Mutating a minibinder against a Psychroflexus TetR family regulator

The target is a TetR family transcriptional regulator from Psychroflexus.

Target sequence: MHNLLSSLRIDINSSLYLKDPESSSLGINIVKSSIDLIDLYGIEEFNFKKLAKAIGSTESSIYRYFENKHRLLLYISSLYWGIVEFQTVVQTNNMPDGMEKLMKAVETLFSTPQTKCTSFEIEGQKLRHILNSEFVKAYHHKLVDEENEAGYFSIYKRLASRLSEMIVGVNPRYMYSNSLASLIMEGSLNQYFLSEHFHNLTDCHSKDNLYEFYKDLLTKTLTS

Starting binder sequence: MYEGYTLEEVEEQAREVYQEYEDQKRYVEALGGGASQEDKDRLDLLESDYRILQKVIKVLKANQ

Here is the predicted structure of the unmutated complex.
């Protein structure tokens, strides 16, 4: 039995697409298959020709949804951060300010995103793996200031602001809440990347390792 | 993901967030062009919280 309540819609900036991918089965398949192909080949080898072939469609049909692969990557990135934001709010909204609330958000950030609740029905591990390698390329881009003004990074930035508020909730006198929040956000992707590609540059090779590392860091930083 | 929540609990949380959103909205409107980016970002955060809690409420109502 299909459970209509299992479909979660993340509110992604409509400027990232020309036609809403969730409005059609083709649009959903475009996003789902893009995630599979980018995970398999990387963003550099990915293109709309390969995508069209994989889904039995045409490049022209794909261009009706996304102007280029960069916009598609930003859409996929927004989907990732939107799911993480949703999970963060659900897991922490009823908790009082304090270290326990902050660490629940940190734990959520390092977890595999629960993508089964979305209309795309994608594997959360693939989505996170793409972000670990490719999200830096999405904003280390010549047009980043124009894209930021257009709101393409709004979900990412809002999630960082949530962490910053939680940090203030632990220690209202801490001077660097925004910097520490962005460090946590960057660490959620970079530590997994290091574990995969530069093994000896991190002690963190599992979610539990990351959690304990950040728990130690944040406890010593915010409560001493 | 929704495990352990009652509909009443989430509805109460949503009402509290909505009140904070309305208070922040009035504050930002009262400052006009004087509102900081931080003030506007908090408004966006509260709106996002409210929308997320409404989605949870919708799921919980349908599961009753």
């Amino acid at each position: 039995m299909h459970n209509l309540l299992s479909s979660l819609r993340i509110d992604i900036n409509s400027s990232l697409y020309l036609k809403d991918p969730e409005s059609s089965s083709l649009g959903i398949n475009i996003v789902k298959s893009s995630i599979d192909l980018i995970d398999l080949y990387g963003i550099e080898e990915f293109n709309f020709k390969k995508l069209a072939k994989a889904i039995g469609s045409t490049e022209s049909s794909i261009y009706r949804y996304f102007e280029n692969k960069h916009r598609l990557l930003l859409y996929i990135s927004s989907l990732y951060w939107g799911i993480v934001e949703f999970q963060t709010v659900v897991q922490t909204n009823n908790m009082p300010d304090g270290m326990e609330k902050l660490m629940k958000a940190v734990e959520t950030l390092f977890s595999t995103p629960q993508t089964k609740c979305t209309s795309f029905e994608i594997e959360g591990q693939k989505l996170r793996h793409i972000l670990n390698s490719e999200f830096v390329k999405a904003y280390h881009h010549k047009l980043v200031d124009e894209e930021n003004e257009a709101g393409y990074f709004s979900i990412y930035k809002r999630l960082a602001s949530r962490l910053s508020e939680m940090i203030v909730g632990v220690n209202p006198r801490y001077m660097y809440s925004n910097s520490l929040a962005s460090l946590i956000m960057e660490g959620s992707l970079n530590q997994y990347f290091l574990s995969e590609h530069f093994h000896n540059l991190t002690d963190c090779h599992s979610k539990d390792n990351l959690y304990e590392f950040y728990k130690d860091l944040l406890t010593k930083t915010l409560t001493s | 993901m929704y495990e352990g929540y009652t509909l009443e609990e989430v509805e109460e949380q949503a009402r509290e967030v909505y009140q904070e959103y309305e208070d922040q909205k009035r504050y930002v409107e009262a400052l006009g062009g004087g509102a900081s980016q931080e003030d506007k970002d908090r408004l966006d955060l509260l709106e996002s919280d409210y929308r997320i809690l409404q989605k949870v409420i919708k799921v919980l109502k349908a599961n009753q």

All structures and binding changes here are computed predictions, not laboratory measurements.

Round 1. Q: Can you tell me how binding shifts, if at all, with aspartate in place of the binder's Ser48, tryptophan in place of Lys55 and isoleucine in place of Val56? A: Predicted binding shifts sharply downward. All three positions lie on the binder's second helix. Originally, Ser48 hydrogen-bonds to target Glu85, Arg158 and Arg162, while Lys55 bonds to the backbone of target Arg9 and forms a salt bridge with Asp11. Lys55 and Val56 also rest against target Phe86. The variant cannot be placed reliably, so no single mutation can be blamed. The starting sequence remains the working design.

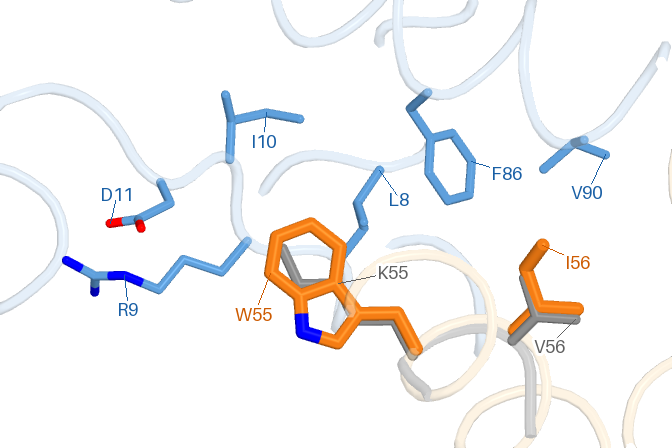
Tryptophan in place of Lys55 and isoleucine in place of Val56, with old side chains gray, new ones orange, and target residues including Arg9, Asp11 and Phe86 blue. In every panel, a dashed line is a polar contact in that particular model; a bond that most other predictions lack is treated as absent in the text.

Round 2. Q: How would binding shift if the binder took on asparagine in place of Leu45? A: It is predicted to stay about the same. On the second helix, leucine leans against target Arg162. Asparagine keeps that contact and adds hydrogen bonds to target Ser161 and Glu165 and, through its own backbone, Arg162. Binder Arg42, however, loses its salt bridge to Glu165, which may cancel the gain. The mutation is not kept.

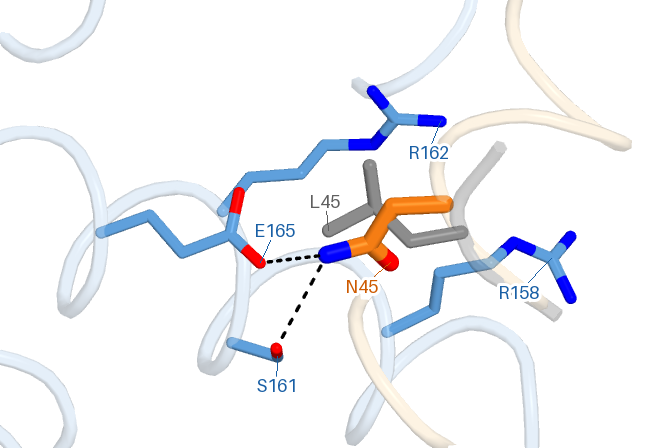
Asparagine in place of Leu45, with target Ser161, Arg162 and Glu165.

Round 3. Q: How would glutamine in place of Met1, threonine in place of Val17 and tyrosine in place of Ser48 change the binder's engagement with the target? A: They weaken predicted engagement. Met1, in the binder's opening loop, nestles among target Phe86, Gln87, Val90 and Gln114, whereas glutamine finds no lasting partner. Neither does threonine on the first helix, where valine only grazes target Asn93. Tyrosine lies against target Glu85 and Arg158 without serine's hydrogen bonds. The binder also moves, separating its Tyr2 from target Phe86 and its Asp44 from target Arg158. Lost loop packing and extra bulk at position 48 may both contribute. Nothing is kept.

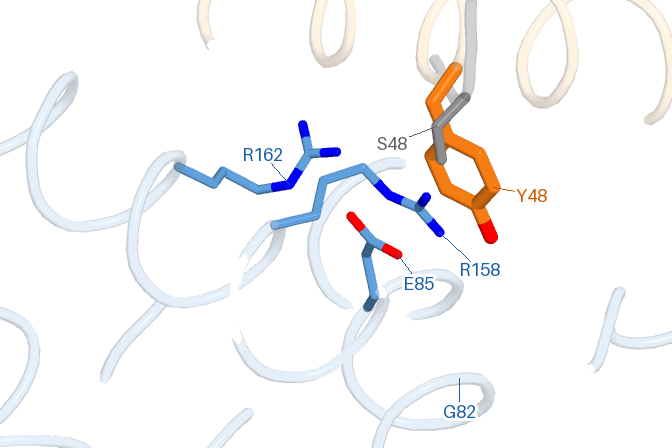
Tyrosine in place of Ser48, with target Glu85, Arg158 and Arg162.

Round 4. Q: Can you say whether binding shifts with asparagine in place of the binder's Gln13? A: Predicted binding hardly shifts. This first-helix glutamine hydrogen-bonds to target Asn93 and touches Asn94. The shorter amide keeps the hydrogen bond, which may be enough, although it no longer reaches Asn94 and binder Lys55 leaves target Phe86. The working design stands.

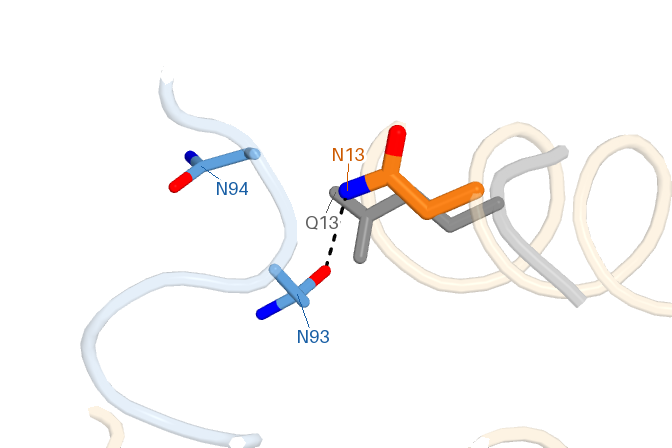
Asparagine in place of Gln13, with target Asn93 and Asn94.

Round 5. Q: How would binding shift if the binder carried leucine in place of Asp44? A: It is expected to stay much the same. The second-helix aspartate forms a salt bridge with target Arg158, which leucine merely brushes. Binder Ser48 also loses its bond to target Arg162, and binder Lys55 its contact with target Phe86. The salt bridge seems dispensable, perhaps because water competes well for both charges. The mutation is set aside.

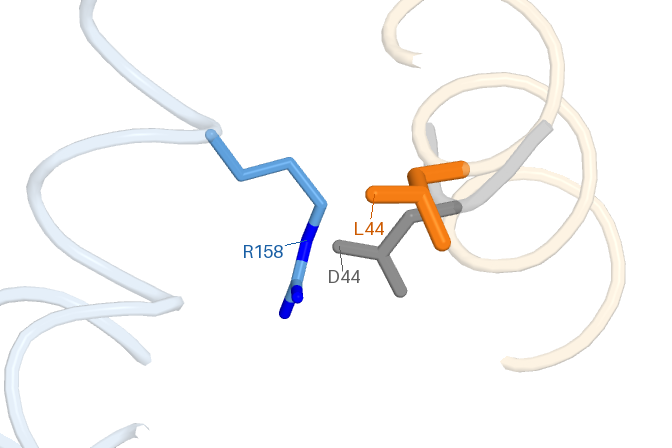
Leucine in place of Asp44, with target Arg158.

Round 6. Q: How would glutamate in place of Arg42, methionine in place of Ser48 and tryptophan in place of Lys55 change the binder's engagement? A: They greatly weaken predicted engagement. No dependable complex emerges, so only the old contacts offer clues. Binder Arg42, on the second helix, pairs with target Glu165, which a glutamate could repel. Methionine cannot reproduce serine's hydrogen bonds, and tryptophan has no charge to offer target Asp11. Any of these could matter, and all three mutations are dropped.

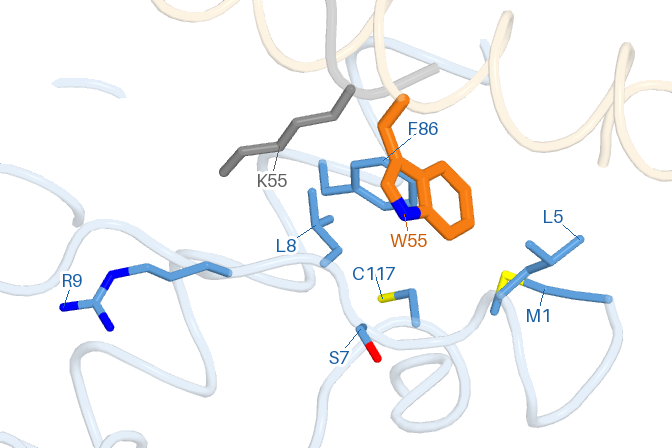
Tryptophan in place of Lys55, with target residues including Leu8, Arg9 and Phe86.

Round 7. Q: Can you tell me how binding shifts with methionine in place of the binder's Gln13, tyrosine in place of Ser48 and tryptophan in place of Ala62? A: Computed binding shifts far downward. The mutations remove the amide that bonds to target Asn93, enlarge the serine beside target Glu85 and Arg158, and put a large ring late in the second helix, where alanine just skims target Leu5. Crowding is plausible, but the variant's placement is too uncertain to show it. The working design is unchanged.

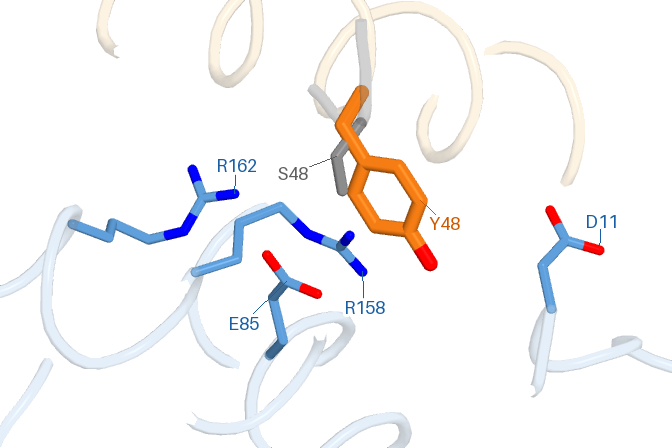
Tyrosine in place of Ser48, with target Asp11, Glu85, Arg158 and Arg162.

Round 8. Q: How would binding shift if the binder took on phenylalanine in place of Tyr5? A: The prediction shows little or no shift. This loop tyrosine sits against target Val90 and hydrogen-bonds to its backbone. Phenylalanine loses the bond but keeps the packing, suggesting that the hydroxyl adds little here. The working design retains tyrosine.

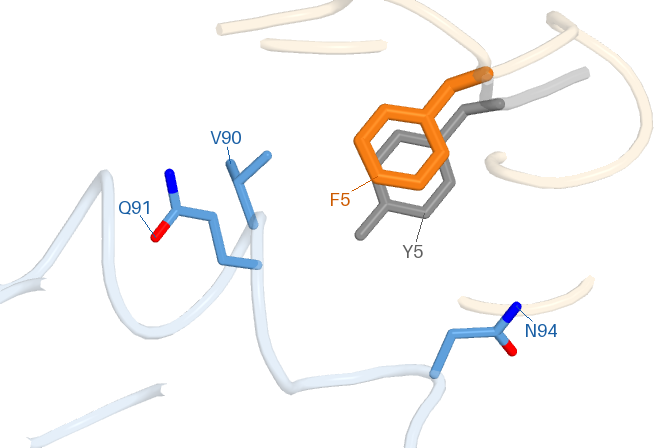
Phenylalanine in place of Tyr5, with target Val90, Gln91 and Asn94.

Round 9. Q: How would alanine in place of Ser48 change the binder's engagement? A: It leaves predicted engagement about unchanged. Alanine still touches target Arg158 but gives up serine's hydrogen bonds. Binder Gln13, Asp44 and Lys55 also lose their respective interactions with target Asn94, Arg158 and Phe86. Serine's bonds thus seem unnecessary, so if position 48 contributes to the earlier declines, added size or charge is the likelier cause. The mutation is not adopted.

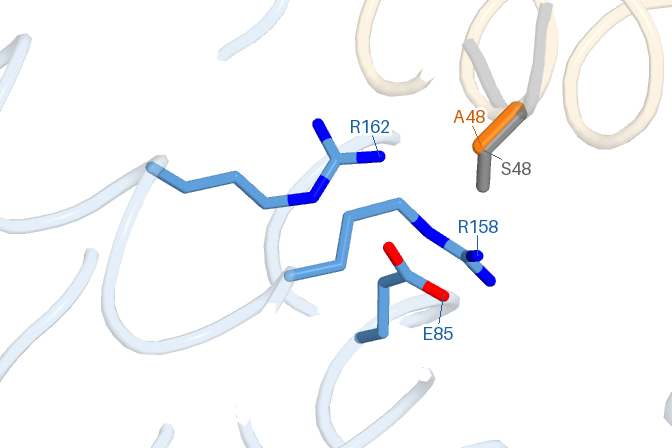
Alanine in place of Ser48, with target Glu85, Arg158 and Arg162.

Round 10. Q: How does binding shift, if at all, with alanine in place of the binder's Asp49, methionine in place of Leu53 and leucine in place of Ala62? A: Predicted binding falls steeply. On the working design's second helix, Asp49 forms a salt bridge with target Arg162, Leu53 meets target Asn93, and Ala62 lies near target Leu5. Losing the charge pair is a reasonable suspect, but without a trustworthy structure or separate tests, the cause stays open. None carries forward.

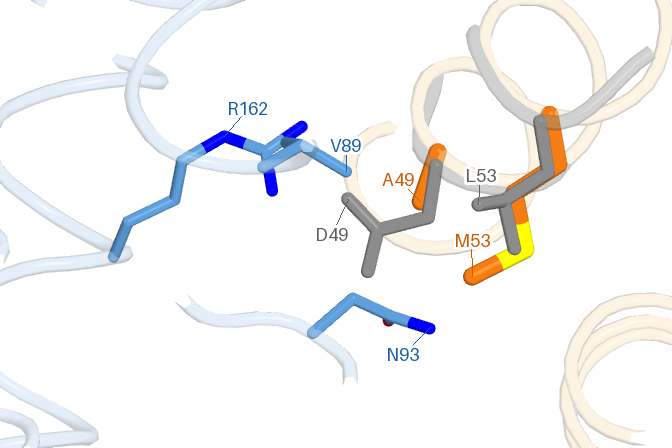
Alanine in place of Asp49 and methionine in place of Leu53, overlaid on the working design's pose, with target Val89, Asn93 and Arg162.

Round 11. Q: How would binding shift if the binder took on tryptophan in place of Tyr2, lysine in place of Glu38 and alanine in place of Ser48? A: It is predicted to strengthen. In the loop, tryptophan keeps tyrosine's contact with target Phe86 and extends to Cys117. Position 38, on the second helix, has no stable partner before or after. Alanine again touches target Arg158 without serine's hydrogen bonds, and binder Asp44 loses its salt bridge. Since alanine alone is neutral, the broader ring is an attractive explanation, though the charge reversal or the combination could also matter. All three join the working design.

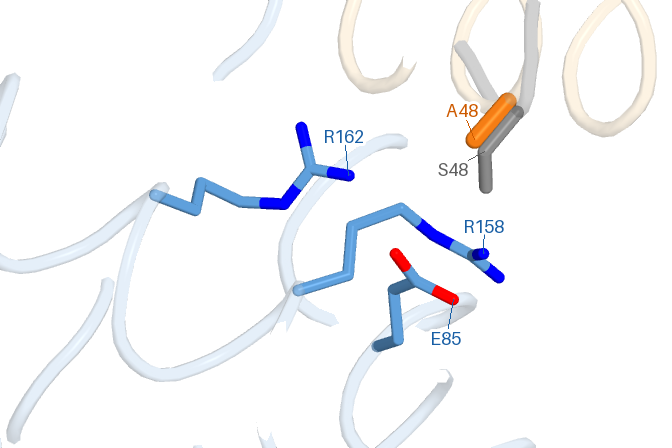
Alanine in place of Ser48, with target Glu85, Arg158 and Arg162.

Round 12. Q: How would asparagine in place of Arg42 change the binder's engagement? A: It weakens modelled engagement. Arginine lies along target Glu165 and pairs with its charge, whereas the short, neutral asparagine makes no lasting contact. Binder Leu45 loses touch with Glu165 too. The same salt bridge disappears harmlessly in round 2, but there new hydrogen bonds may compensate. Arginine stays.

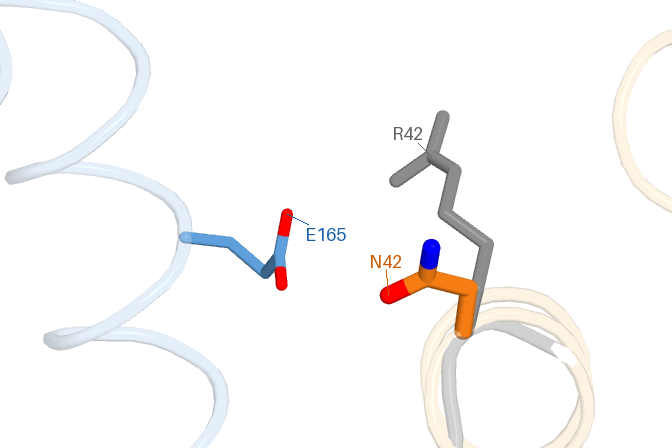
Asparagine in place of Arg42, with target Glu165.

Round 13. Q: Can you tell me how binding shifts with phenylalanine in place of Tyr5 in the current working design? A: Predicted binding shifts upward. The ring gives up target Val90, backbone hydrogen bond included, and settles against Asn94. Nearby, binder Met1 gains target Cys117, binder Trp2 trades Cys117 for target Lys116, and binder Glu3 forms a salt bridge with that lysine. The same mutation is neutral in round 8, so its benefit appears to depend on the mutations adopted since, perhaps through a loop rearrangement involving Trp2. Phenylalanine is kept.

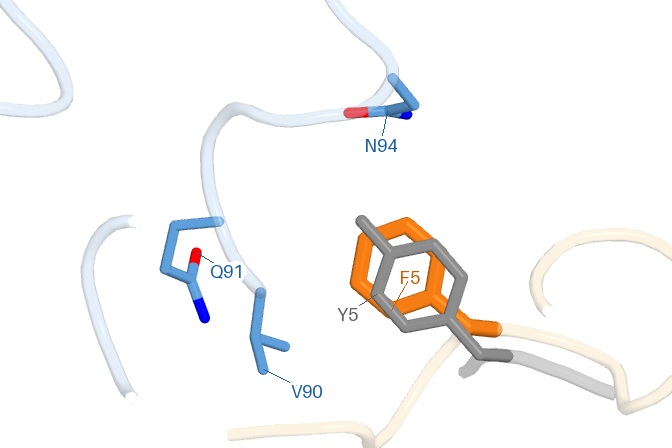
Phenylalanine in place of Tyr5, with target Val90, Gln91 and Asn94.

Round 14. Q: How would binding shift if the binder carried isoleucine in place of Glu3, glutamate in place of Phe5 and arginine in place of Lys55? A: It is expected to weaken greatly. Isoleucine forfeits the salt bridge to target Lys116, instead touching Leu4 and Val90 and bonding backbone to backbone with target His2. Glutamate replaces ring packing at target Asn94 with a hydrogen bond. Arginine preserves the links to target Arg9 and Asp11 but loses Leu8 and Phe86. Meanwhile, binder Trp2 abandons target Phe86 and Lys116 for the target's N-terminus, and binder Met1 loses its backbone bond to target Gln91. The new contacts seem poor substitutes for the packing around Phe86. All three mutations are discarded.

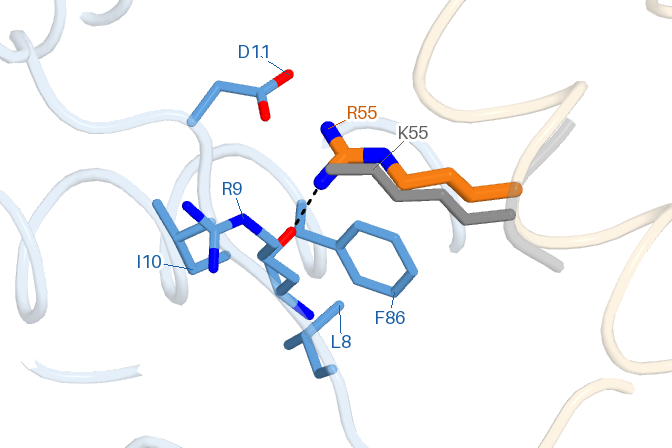
Arginine in place of Lys55, with target Leu8, Arg9, Asp11 and Phe86.

Round 15. Q: How would tyrosine in place of Asp41, leucine in place of Asp44 and asparagine in place of Leu45 change the binder's engagement? A: They strengthen predicted engagement. On the second helix, Asp41 scarcely reaches target Ser161, whereas tyrosine spreads across Lys157, Arg158 and Ser161 and hydrogen-bonds to Lys157. Leucine turns a glancing contact with target Arg158 into packing. Asparagine loses target Glu165 but stays against Arg158 and Arg162, adding hydrogen bonds to Arg162 and the Arg158 backbone. The long carbon stems of lysine and arginine can support nonpolar groups, and these gains apparently outweigh the loss of binder Arg42's salt bridge and of some packing by binder Gln13 and Leu53. Leucine and asparagine are each neutral in the starting design, but tyrosine is never tested alone, so the credit belongs to the set. All three are kept.

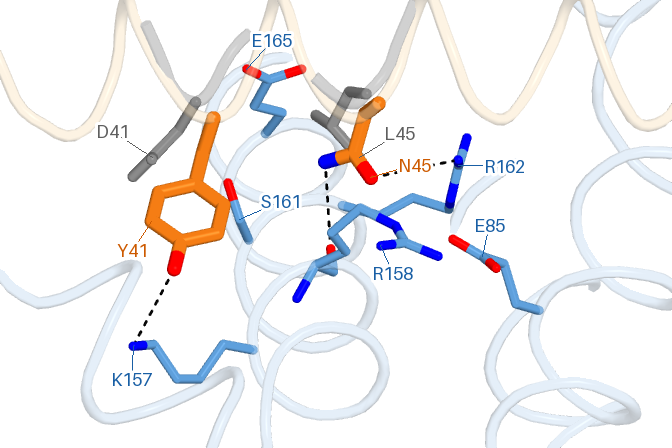
Tyrosine in place of Asp41 and asparagine in place of Leu45, with target Lys157, Arg158, Ser161 and Arg162.

The best design is that of round 15, predicted to bind far better than the start. It carries forward Trp2, Phe5, Lys38, Tyr41, Leu44, Asn45 and Ala48.

Final binder sequence: MWEGFTLEEVEEQAREVYQEYEDQKRYVEALGGGASQKDKYRLLNLEADYRILQKVIKVLKANQ

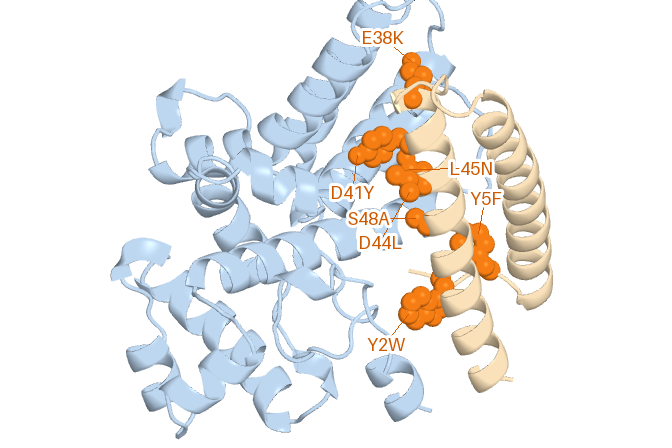
The final complex, with the target pale blue, the binder pale orange and side chains that differ from the start as orange spheres.

The predictions favor a binder that covers the nonpolar surface around target Phe86, using Met1 and a large aromatic at position 2 in the loop, and Ile52 and Val56 on the second helix. In that setting they prefer phenylalanine at binder position 5. Along the target helix from Lys157 to Arg162, they favor a combination of tyrosine at binder position 41, leucine at 44 and a hydrogen-bonding amide at 45, with a small residue at 48. Opposite charges complete the modelled interface: binder Glu3 with target Lys116, binder Asp49 with target Arg162, and binder Arg51 and Lys55 with target Asp11.

The predictions disfavor removing binder Arg42's contact with target Glu165 without compensation nearby. They also count against variants with a bulky or acidic residue at binder position 48, tryptophan or arginine at 55, glutamate at 5, a larger residue at 62, or the loss of Met1, Glu3 or Asp49, although each of those warnings rests on mutations made in combination.